# Designing a minibinder around a tryptophan of a DUF6197 protein

A tryptophan juts from a helix of the target, a DUF6197 family protein from Streptomyces, amid histidines, charged side chains and a loop rich in glycine and serine. A 63-residue minibinder was edited against this site. All structures and binding effects described here were predicted by computation, and none was measured.

Target sequence: MNEKNLPDRVARDFVHDVEVYVTGMSPPPAGDPMRTVPPLVEEAHELALIRHGKEWLAWGSSGMPLTGEQIAGHVETAAQVLHADGWNPSDTAQRGIRDALVSAEILEGQRFTQDTRWVIEHILNLLIRASTGAPSAFYETWDMHPSRTVGEVYTILAAAAAYARRYGLADAAQPRA

Starting binder: SEEELEEFAKEILEEKLKEKGYKVNEIKFNMFAEEVLDRFLNNPNMDIYDVIDEVIDEHLGKQ

Predicted starting complex, target first:
Amino acid sequence: MNEKNLPDRVARDFVHDVEVYVTGMSPPPAGDPMRTVPPLVEEAHELALIRHGKEWLAWGSSGMPLTGEQIAGHVETAAQVLHADGWNPSDTAQRGIRDALVSAEILEGQRFTQDTRWVIEHILNLLIRASTGAPSAFYETWDMHPSRTVGEVYTILAAAAAYARRYGLADAAQPRA
Amino acid sequence: SEEELEEFAKEILEEKLKEKGYKVNEIKFNMFAEEVLDRFLNNPNMDIYDVIDEVIDEHLGKQ
């Protein structure tokens, strides 16, 4: 009876873009030995459970409480910044993932902060570990790798937003207006 | 070993957090330690003490 966690999430009808991005990041090549693998988001969560338990997303670096929608909104705003400005992670252009996350904090600084960015960075590292099989990953190094494409960047950002919504706290758990 | 490196990084991280007056719970401490290891292992030219300082300063310092 383990299907309740995974099939229920699949059956919830993800927003169209999120489901497409998650499957787009994790599809094995057509010629790859086919096996059913968990979606990239679920695999990243399994890695997180080993080290951090269930509620690590609830608190930012300074101890501020966070919700999944707040975290996902930060990621999605960063993706919009990259789309508008163009992705170029070089040291001179400074339009990589981290730069976009910081720009999003400038745009919506009451909602998006270093607390949300800190959690997002950990989500990204987990997603990269899940997608590559590497025992360790750092998203800034991944972002600057010569083989990196902007499509891969958008895919991992969409997966991070999906991760945050699926495993983060609901907005009802946080005081709001 | 990686376990020995992690233990070393945690010792230094704990000392530096104490020196700077920061208090973090066990979950956050482990997340900072994991961040230190991830940065260090993926940036082999960096000194681990500099990595620890960057993690602390970026997430707890000056703000």
């Amino acid at each position: 009876m383990n299907e309740k966690n995974l099939p229920d999430r699949v059956a919830r009808d993800f927003v169209h873009d999120v489901e497409v991005y998650v499957t787009g990041m994790s599809p094995p090549p057509a010629g790859d030995p086919m096996r059913t693998v968990p979606p990239l988001v679920e695999e990243a969560h399994e890695l997180a459970l080993i080290r951090h338990g269930k509620e690590w997303l609830a608190w930012g670096s300074s101890g501020m409480p966070l919700t999944g929608e707040q975290i996902a909104g930060h990621v999605e705003t960063a993706a919009q910044v990259l789309h508008a400005d163009g992705w170029n992670p070089s040291d001179t252009a400074q339009r990589g993932i981290r730069d976009a996350l910081v720009s999003a904090e400038i745009l919506e600084g009451q909602r998006f902060t270093q607390d949300t960015r800190w959690v997002i960075e950990h989500i990204l590292n987990l997603l990269i570990r899940a997608s590559t099989g590497a025992p360790s990953a750092f998203y800034e190094t991944w972002d600057m790798h010569p083989s990196r494409t902007v499509g891969e960047v958008y895919t991992i950002l969409a997966a991070a937003a999906a991760y945050a919504r699926r495993y983060g706290l609901a907005d009802a758990a946080q005081p709001r207006a | 070993s990686e376990e020995e490196l992690e233990e070393f990084a945690k010792e230094i991280l704990e000392e530096k957090l104490k020196e700077k007056g920061y208090k973090v719970n066990e979950i956050k401490f482990n997340m900072f330690a994991e961040e230190v290891l991830d940065r260090f292992l993926n940036n082999p030219n960096m000194d681990i003490y500099d990595v620890i300082d960057e993690v602390i300063d970026e997430h707890l310092g000056k703000q």

At the start, the binder's second helix laid K28, M31, F32 and E35 against that tryptophan, W118, and H59 joined them from the third helix. Each mutant was made from the best design so far, the current lead, and compared with it.

## 1. Mutant E35->H

Following E35->H, the binder was predicted to bind far more weakly. The glutamate had hydrogen-bonded to target W118, despite lying near the negative E121. Histidine removed that repulsion, but the mutant could not be placed reliably, suggesting that the ring was a poor substitute as a hydrogen-bond partner.

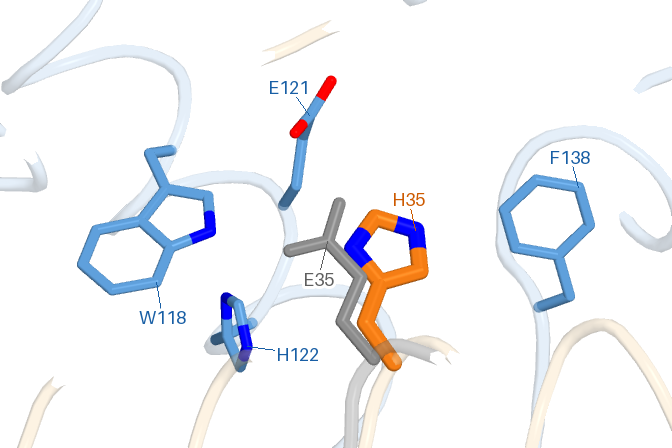
E35->H, with the old side chain gray, the new one orange, and target W118, E121, H122 and F138 blue. Only one of the repeated predictions is pictured each time, with dashes for its possible hydrogen bonds; the text counts only contacts that most of the models share.

## 2. Mutant N30->D

Modeling suggested that, upon N30->D, the binder lost affinity. This helix 2 position only grazed target H52 before, and R51 and H52 afterward, so the contacts did not explain the loss.

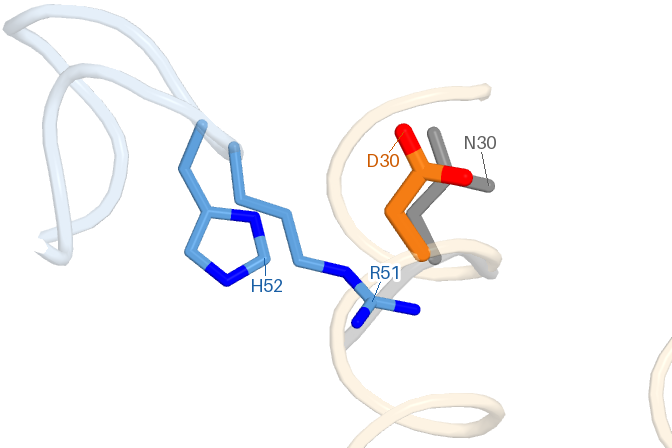
N30->D beside target R51 and H52.

## 3. Mutant R39->E, L60->E

With R39->E and L60->E, predicted binding came out far weaker than for the current lead. R39 in helix 2 had rested on target F138, while L60 in helix 3 brushed S61 and Q114. No dependable pose remained. Added negative charge may have been unwelcome, but neither edit could be blamed alone.

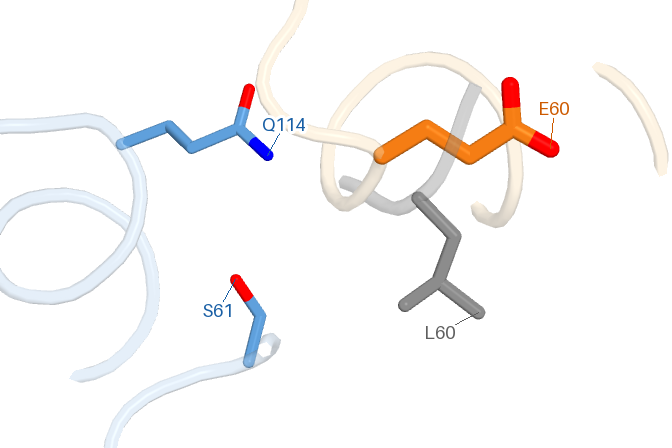
L60->E laid onto the earlier pose, with target S61 and Q114.

## 4. Mutant L37->F

L37->F was a probable impairment in the model. The helix 2 leucine had lightly touched target S136, and phenylalanine made no lasting contact, so its extra bulk apparently found no use.

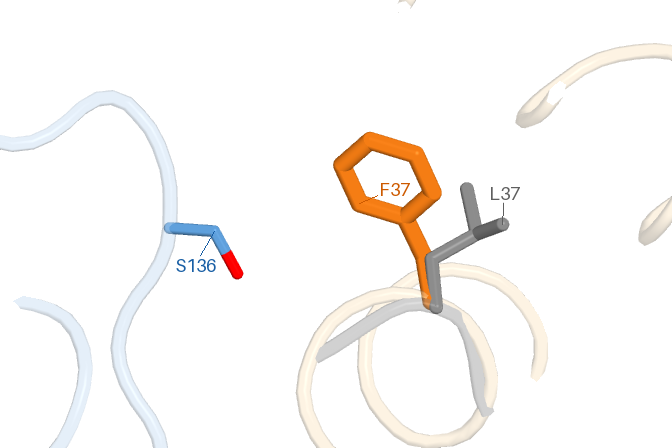
L37->F near target S136.

## 5. Mutant K28->Q

The K28->Q variant was predicted to bind better. Glutamine packed against target W118 as lysine had, and added a hydrogen bond to the backbone of S61, while binder H59 lost its backbone bond to that serine. A neutral amide, able to donate and accept hydrogen bonds, plausibly suited the loop's backbone. This mutant became the current lead.

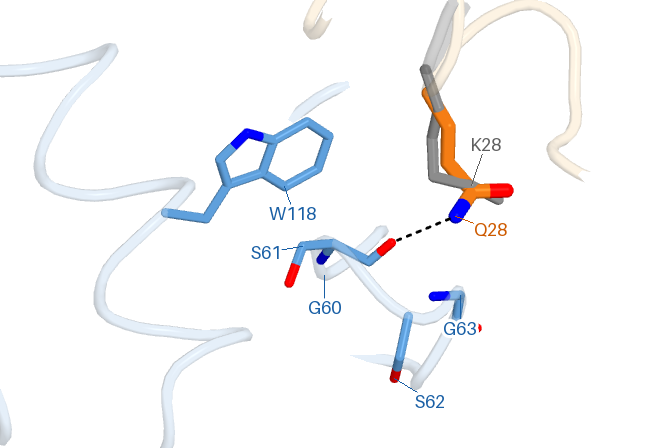
K28->Q with target W118 and the loop from G60 to G63.

## 6. Mutant I27->E

Computed affinity following I27->E turned out lower. In helix 2, isoleucine had lain against target W56 and W59. Glutamate kept both contacts, touched E55 and bonded to the G53 backbone, but binder M31 and D38 lost hydrogen bonds to H122 and S136. Two tryptophans and an acid probably made better neighbors for a hydrocarbon than for a carboxylate.

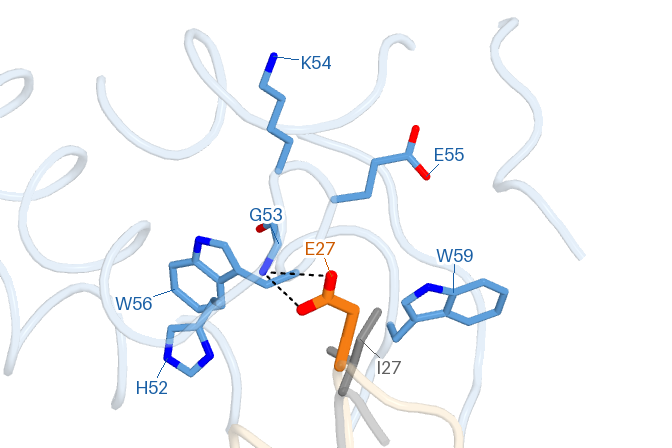
I27->E among target G53, E55, W56 and W59.

## 7. Mutant F32->Q, L60->S

Following F32->Q and L60->S, the binder was expected to bind much more weakly. F32 had covered target S61 and W118, whereas glutamine reached only W118, and position 60 lost its faint touch on S61. Binder Q28 gained a bond to the G60 backbone, but E58 lost its salt bridges to target R98 and R117. Either loss of hydrophobic bulk might have unsettled helix 3.

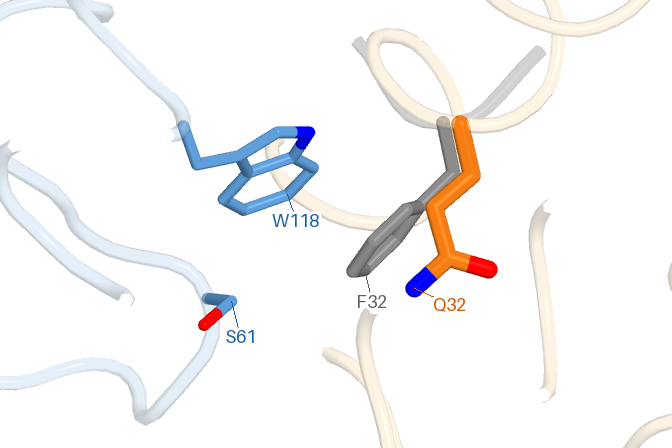
F32->Q beside target S61 and W118.

## 8. Mutant I12->V, H59->Y

Modeling suggested that, upon I12->V and H59->Y, the binder gained affinity. Histidine had contacted target S61, Q114 and W118. Tyrosine kept those neighbors, regained the backbone bond to S61, and reached R117 and E121 with both packing and hydrogen bonds. Position 12 in helix 1 had no stable target contact either way. The longer, hydroxyl-tipped ring was thus a plausible cause, though it was not tested alone. Both edits entered the current lead.

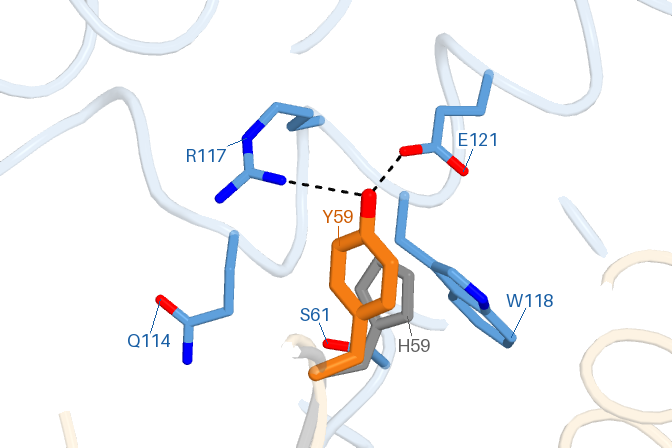
H59->Y, with the old binder laid onto the new pose, among target S61, Q114, R117, W118 and E121.

## 9. Mutant Q28->H

With Q28->H, modeled binding came out far weaker than for the current lead. Histidine still met target W118, but bonded to the backbone of G60 instead of S61 and leaned on W59. The pose shifted, and binder I27 lost contact with W59. The rigid ring probably could not reproduce the amide's geometry.

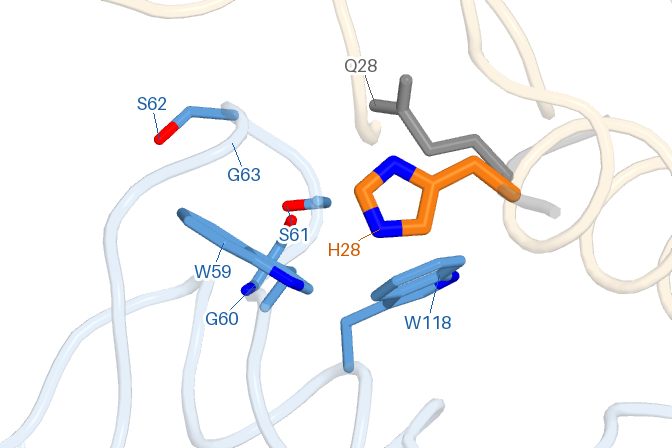
Q28->H with target W59, G60, S61 and W118.

## 10. Mutant F40->N

F40->N was a probable large impairment of predicted binding. This helix 2 phenylalanine had only skimmed target V15, and asparagine held no contact. Yet binder Q28 lost its packing on W118, D38 its bond to S136, and N42 its packing on A137. The ring may have supported the binder's own fold.

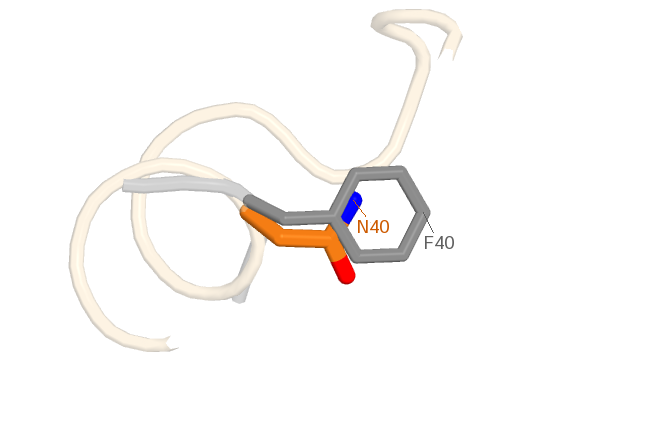
F40->N, with the old binder laid onto the new pose and no target residue near enough to draw.

## 11. Mutant M31->S

The M31->S variant was predicted to bind far worse. Methionine had nestled among target H52, W56, W118 and H122, with a backbone hydrogen bond to H122. The mutant found no convincing placement, presumably because serine was too small and polar to fill the space between those rings.

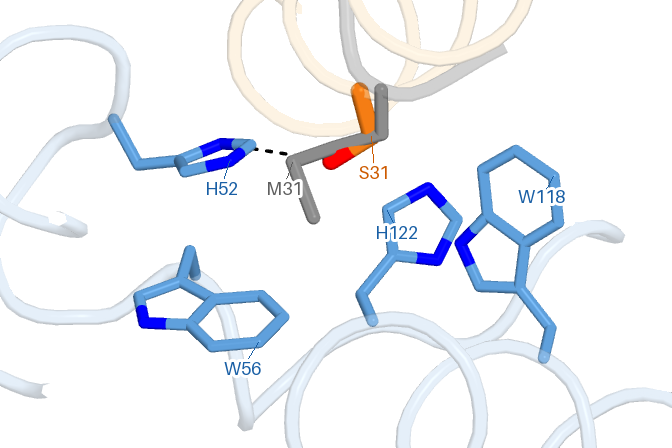
M31->S amid target H52, W56, W118 and H122.

## 12. Mutant E35->D

Predicted affinity following E35->D turned out higher. Aspartate kept the hydrogen bond to target W118 and remained near E121. Binder L41 gained packing on S136, while D38 and N42 lost theirs on A137 and T141, respectively. The shorter acid may have seated the helix better, though the contacts gave no clear reason. The edit joined the current lead.

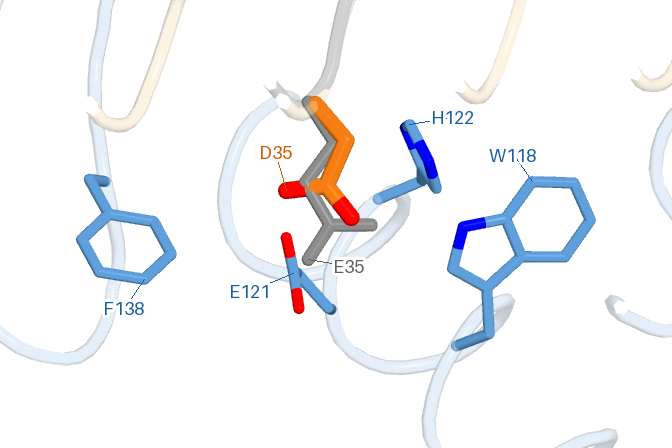
E35->D with target W118, E121, H122 and F138.

## 13. Mutant L60->F

Following L60->F, the binder bound more weakly in the model. Both side chains merely brushed the target loop at S61. Binder E34 replaced E6 as the salt-bridge partner of target R51, and Y59 lost its backbone bond to S61 and its packing on R117. The larger ring may have disturbed the adjacent tyrosine.

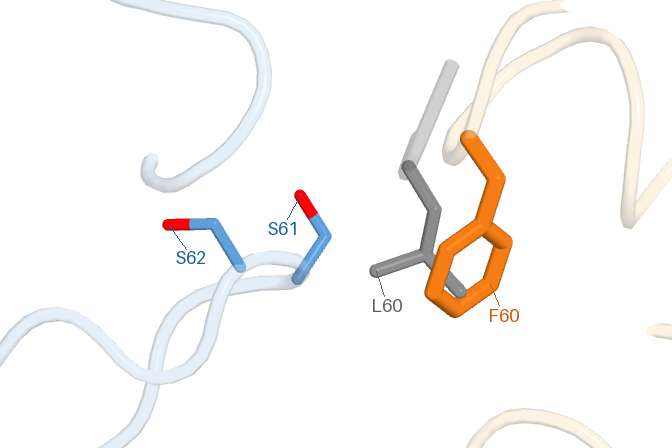
L60->F near target S61 and S62.

## 14. Mutant D35->E, Y59->H

Modeling suggested that, upon the reversions D35->E and Y59->H, the binder lost much affinity. Position 35 still bonded to target W118, but histidine touched only S61 and W118, without tyrosine's hydrogen bonds. Binder E58 gained a backbone bond to Q114, while R39 lost a salt bridge to E121. The result agreed with the earlier gains without separating the two positions.

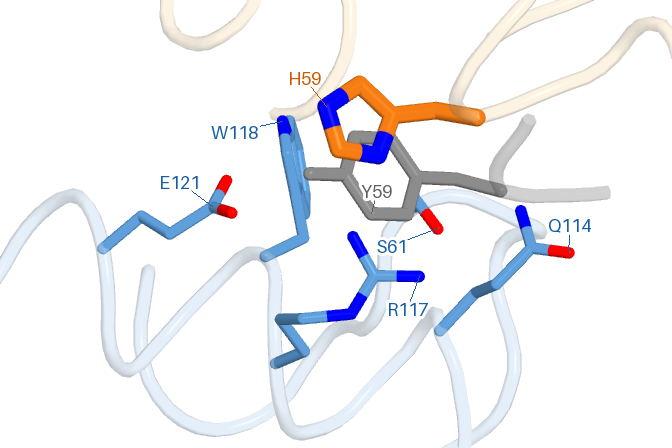
Y59->H among target S61, Q114, R117, W118 and E121.

## 15. Mutant M31->Q, D35->T

With M31->Q and D35->T, computed binding came out far weaker than for the current lead. Glutamine kept methionine's contacts and added a hydrogen bond to target H52, while threonine bonded to H122 as well as W118. However, binder R39 lost its bridge to E121, and L41 and Y59 lost packing on S136 and R117. The extra bonds perhaps could not repay the burial of a polar amide, although either edit could have been responsible.

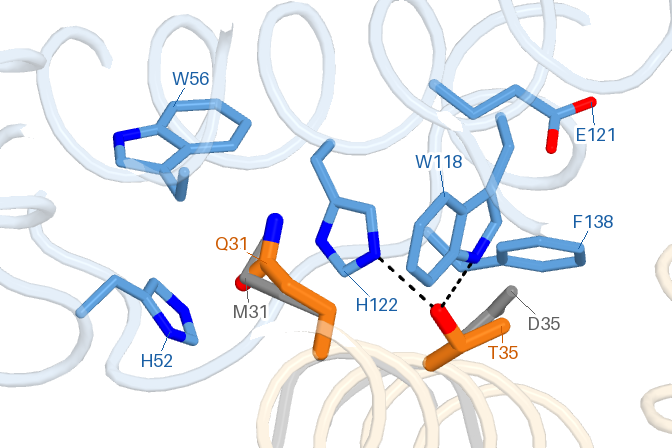
M31->Q and D35->T with target H52, W56, W118, E121 and H122.

## 16. Mutant R39->Y

R39->Y was modeled as a probable severe impairment. Tyrosine preserved the packing on target F138 but could not form arginine's salt bridge to E121, which suggested that the positive charge mattered. Binder D35 gained contact with H122, but N42 slipped off A137 and Y59 lost its backbone bond to S61.

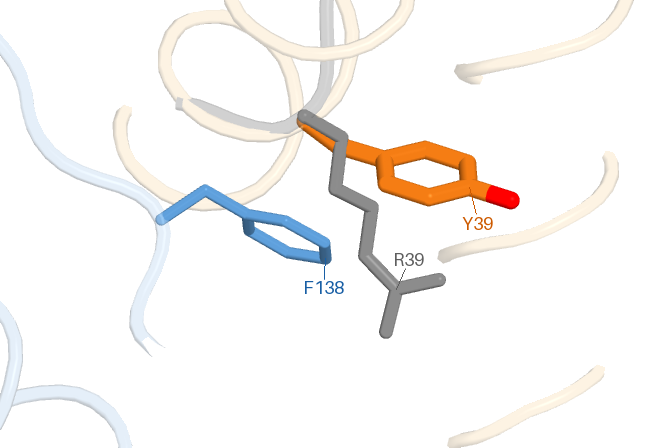
R39->Y beside target F138, with the old binder laid onto the new pose.

## 17. Mutant N43->Y

The N43->Y variant was predicted to bind about as well as the current lead. This loop asparagine had hydrogen-bonded to target T141. Tyrosine instead lay against F138, T141 and M144 and bonded to E140. The broader contact brought no evident benefit, and the edit was not kept.

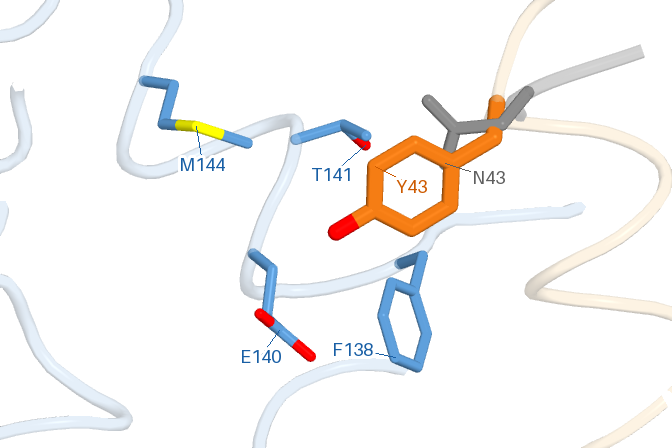
N43->Y with target F138, E140, T141 and M144.

## What the target wants from a binder

The best design was mutant 12, carrying I12->V, K28->Q, E35->D and H59->Y. It was predicted to bind far better than the start, with a confidently modeled interface.

Final binder: SEEELEEFAKEVLEEKLKEKGYKVNEIQFNMFAEDVLDRFLNNPNMDIYDVIDEVIDEYLGKQ

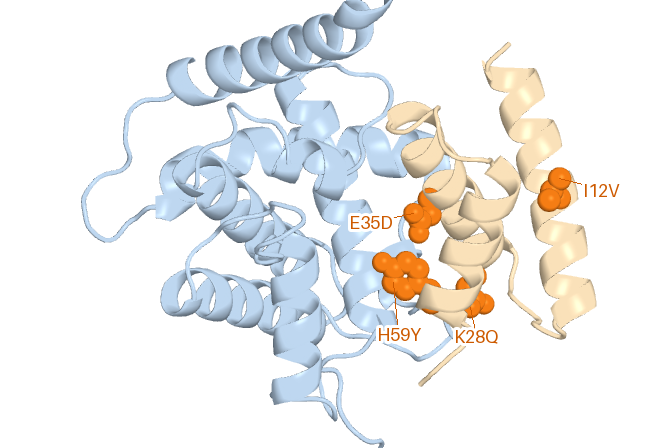
The final complex, with the target pale blue, the binder pale orange and the changed side chains as orange spheres.

The predictions favored a binder that surrounded target W118 and its neighboring rings with hydrophobic side chains: isoleucine at 27, methionine at 31 and probably phenylalanine at 32. Around these, they favored a flexible amide at 28 for the S61 backbone, a short acid at 35 for W118, and arginine at 39 for E121 and F138. On helix 3, E58 paired with target R98 and R117, and tyrosine at 59 reached E121, though its support came only from paired edits.

The predictions disfavored histidine at binder positions 28 and 35, acids at 27 and 30, a small polar residue at 31, and phenylalanine at 37 and 60. They also favored keeping F40, although it hardly met the target. Extra hydrogen bonds alone did not guarantee a predicted gain, especially when established contacts were lost in exchange.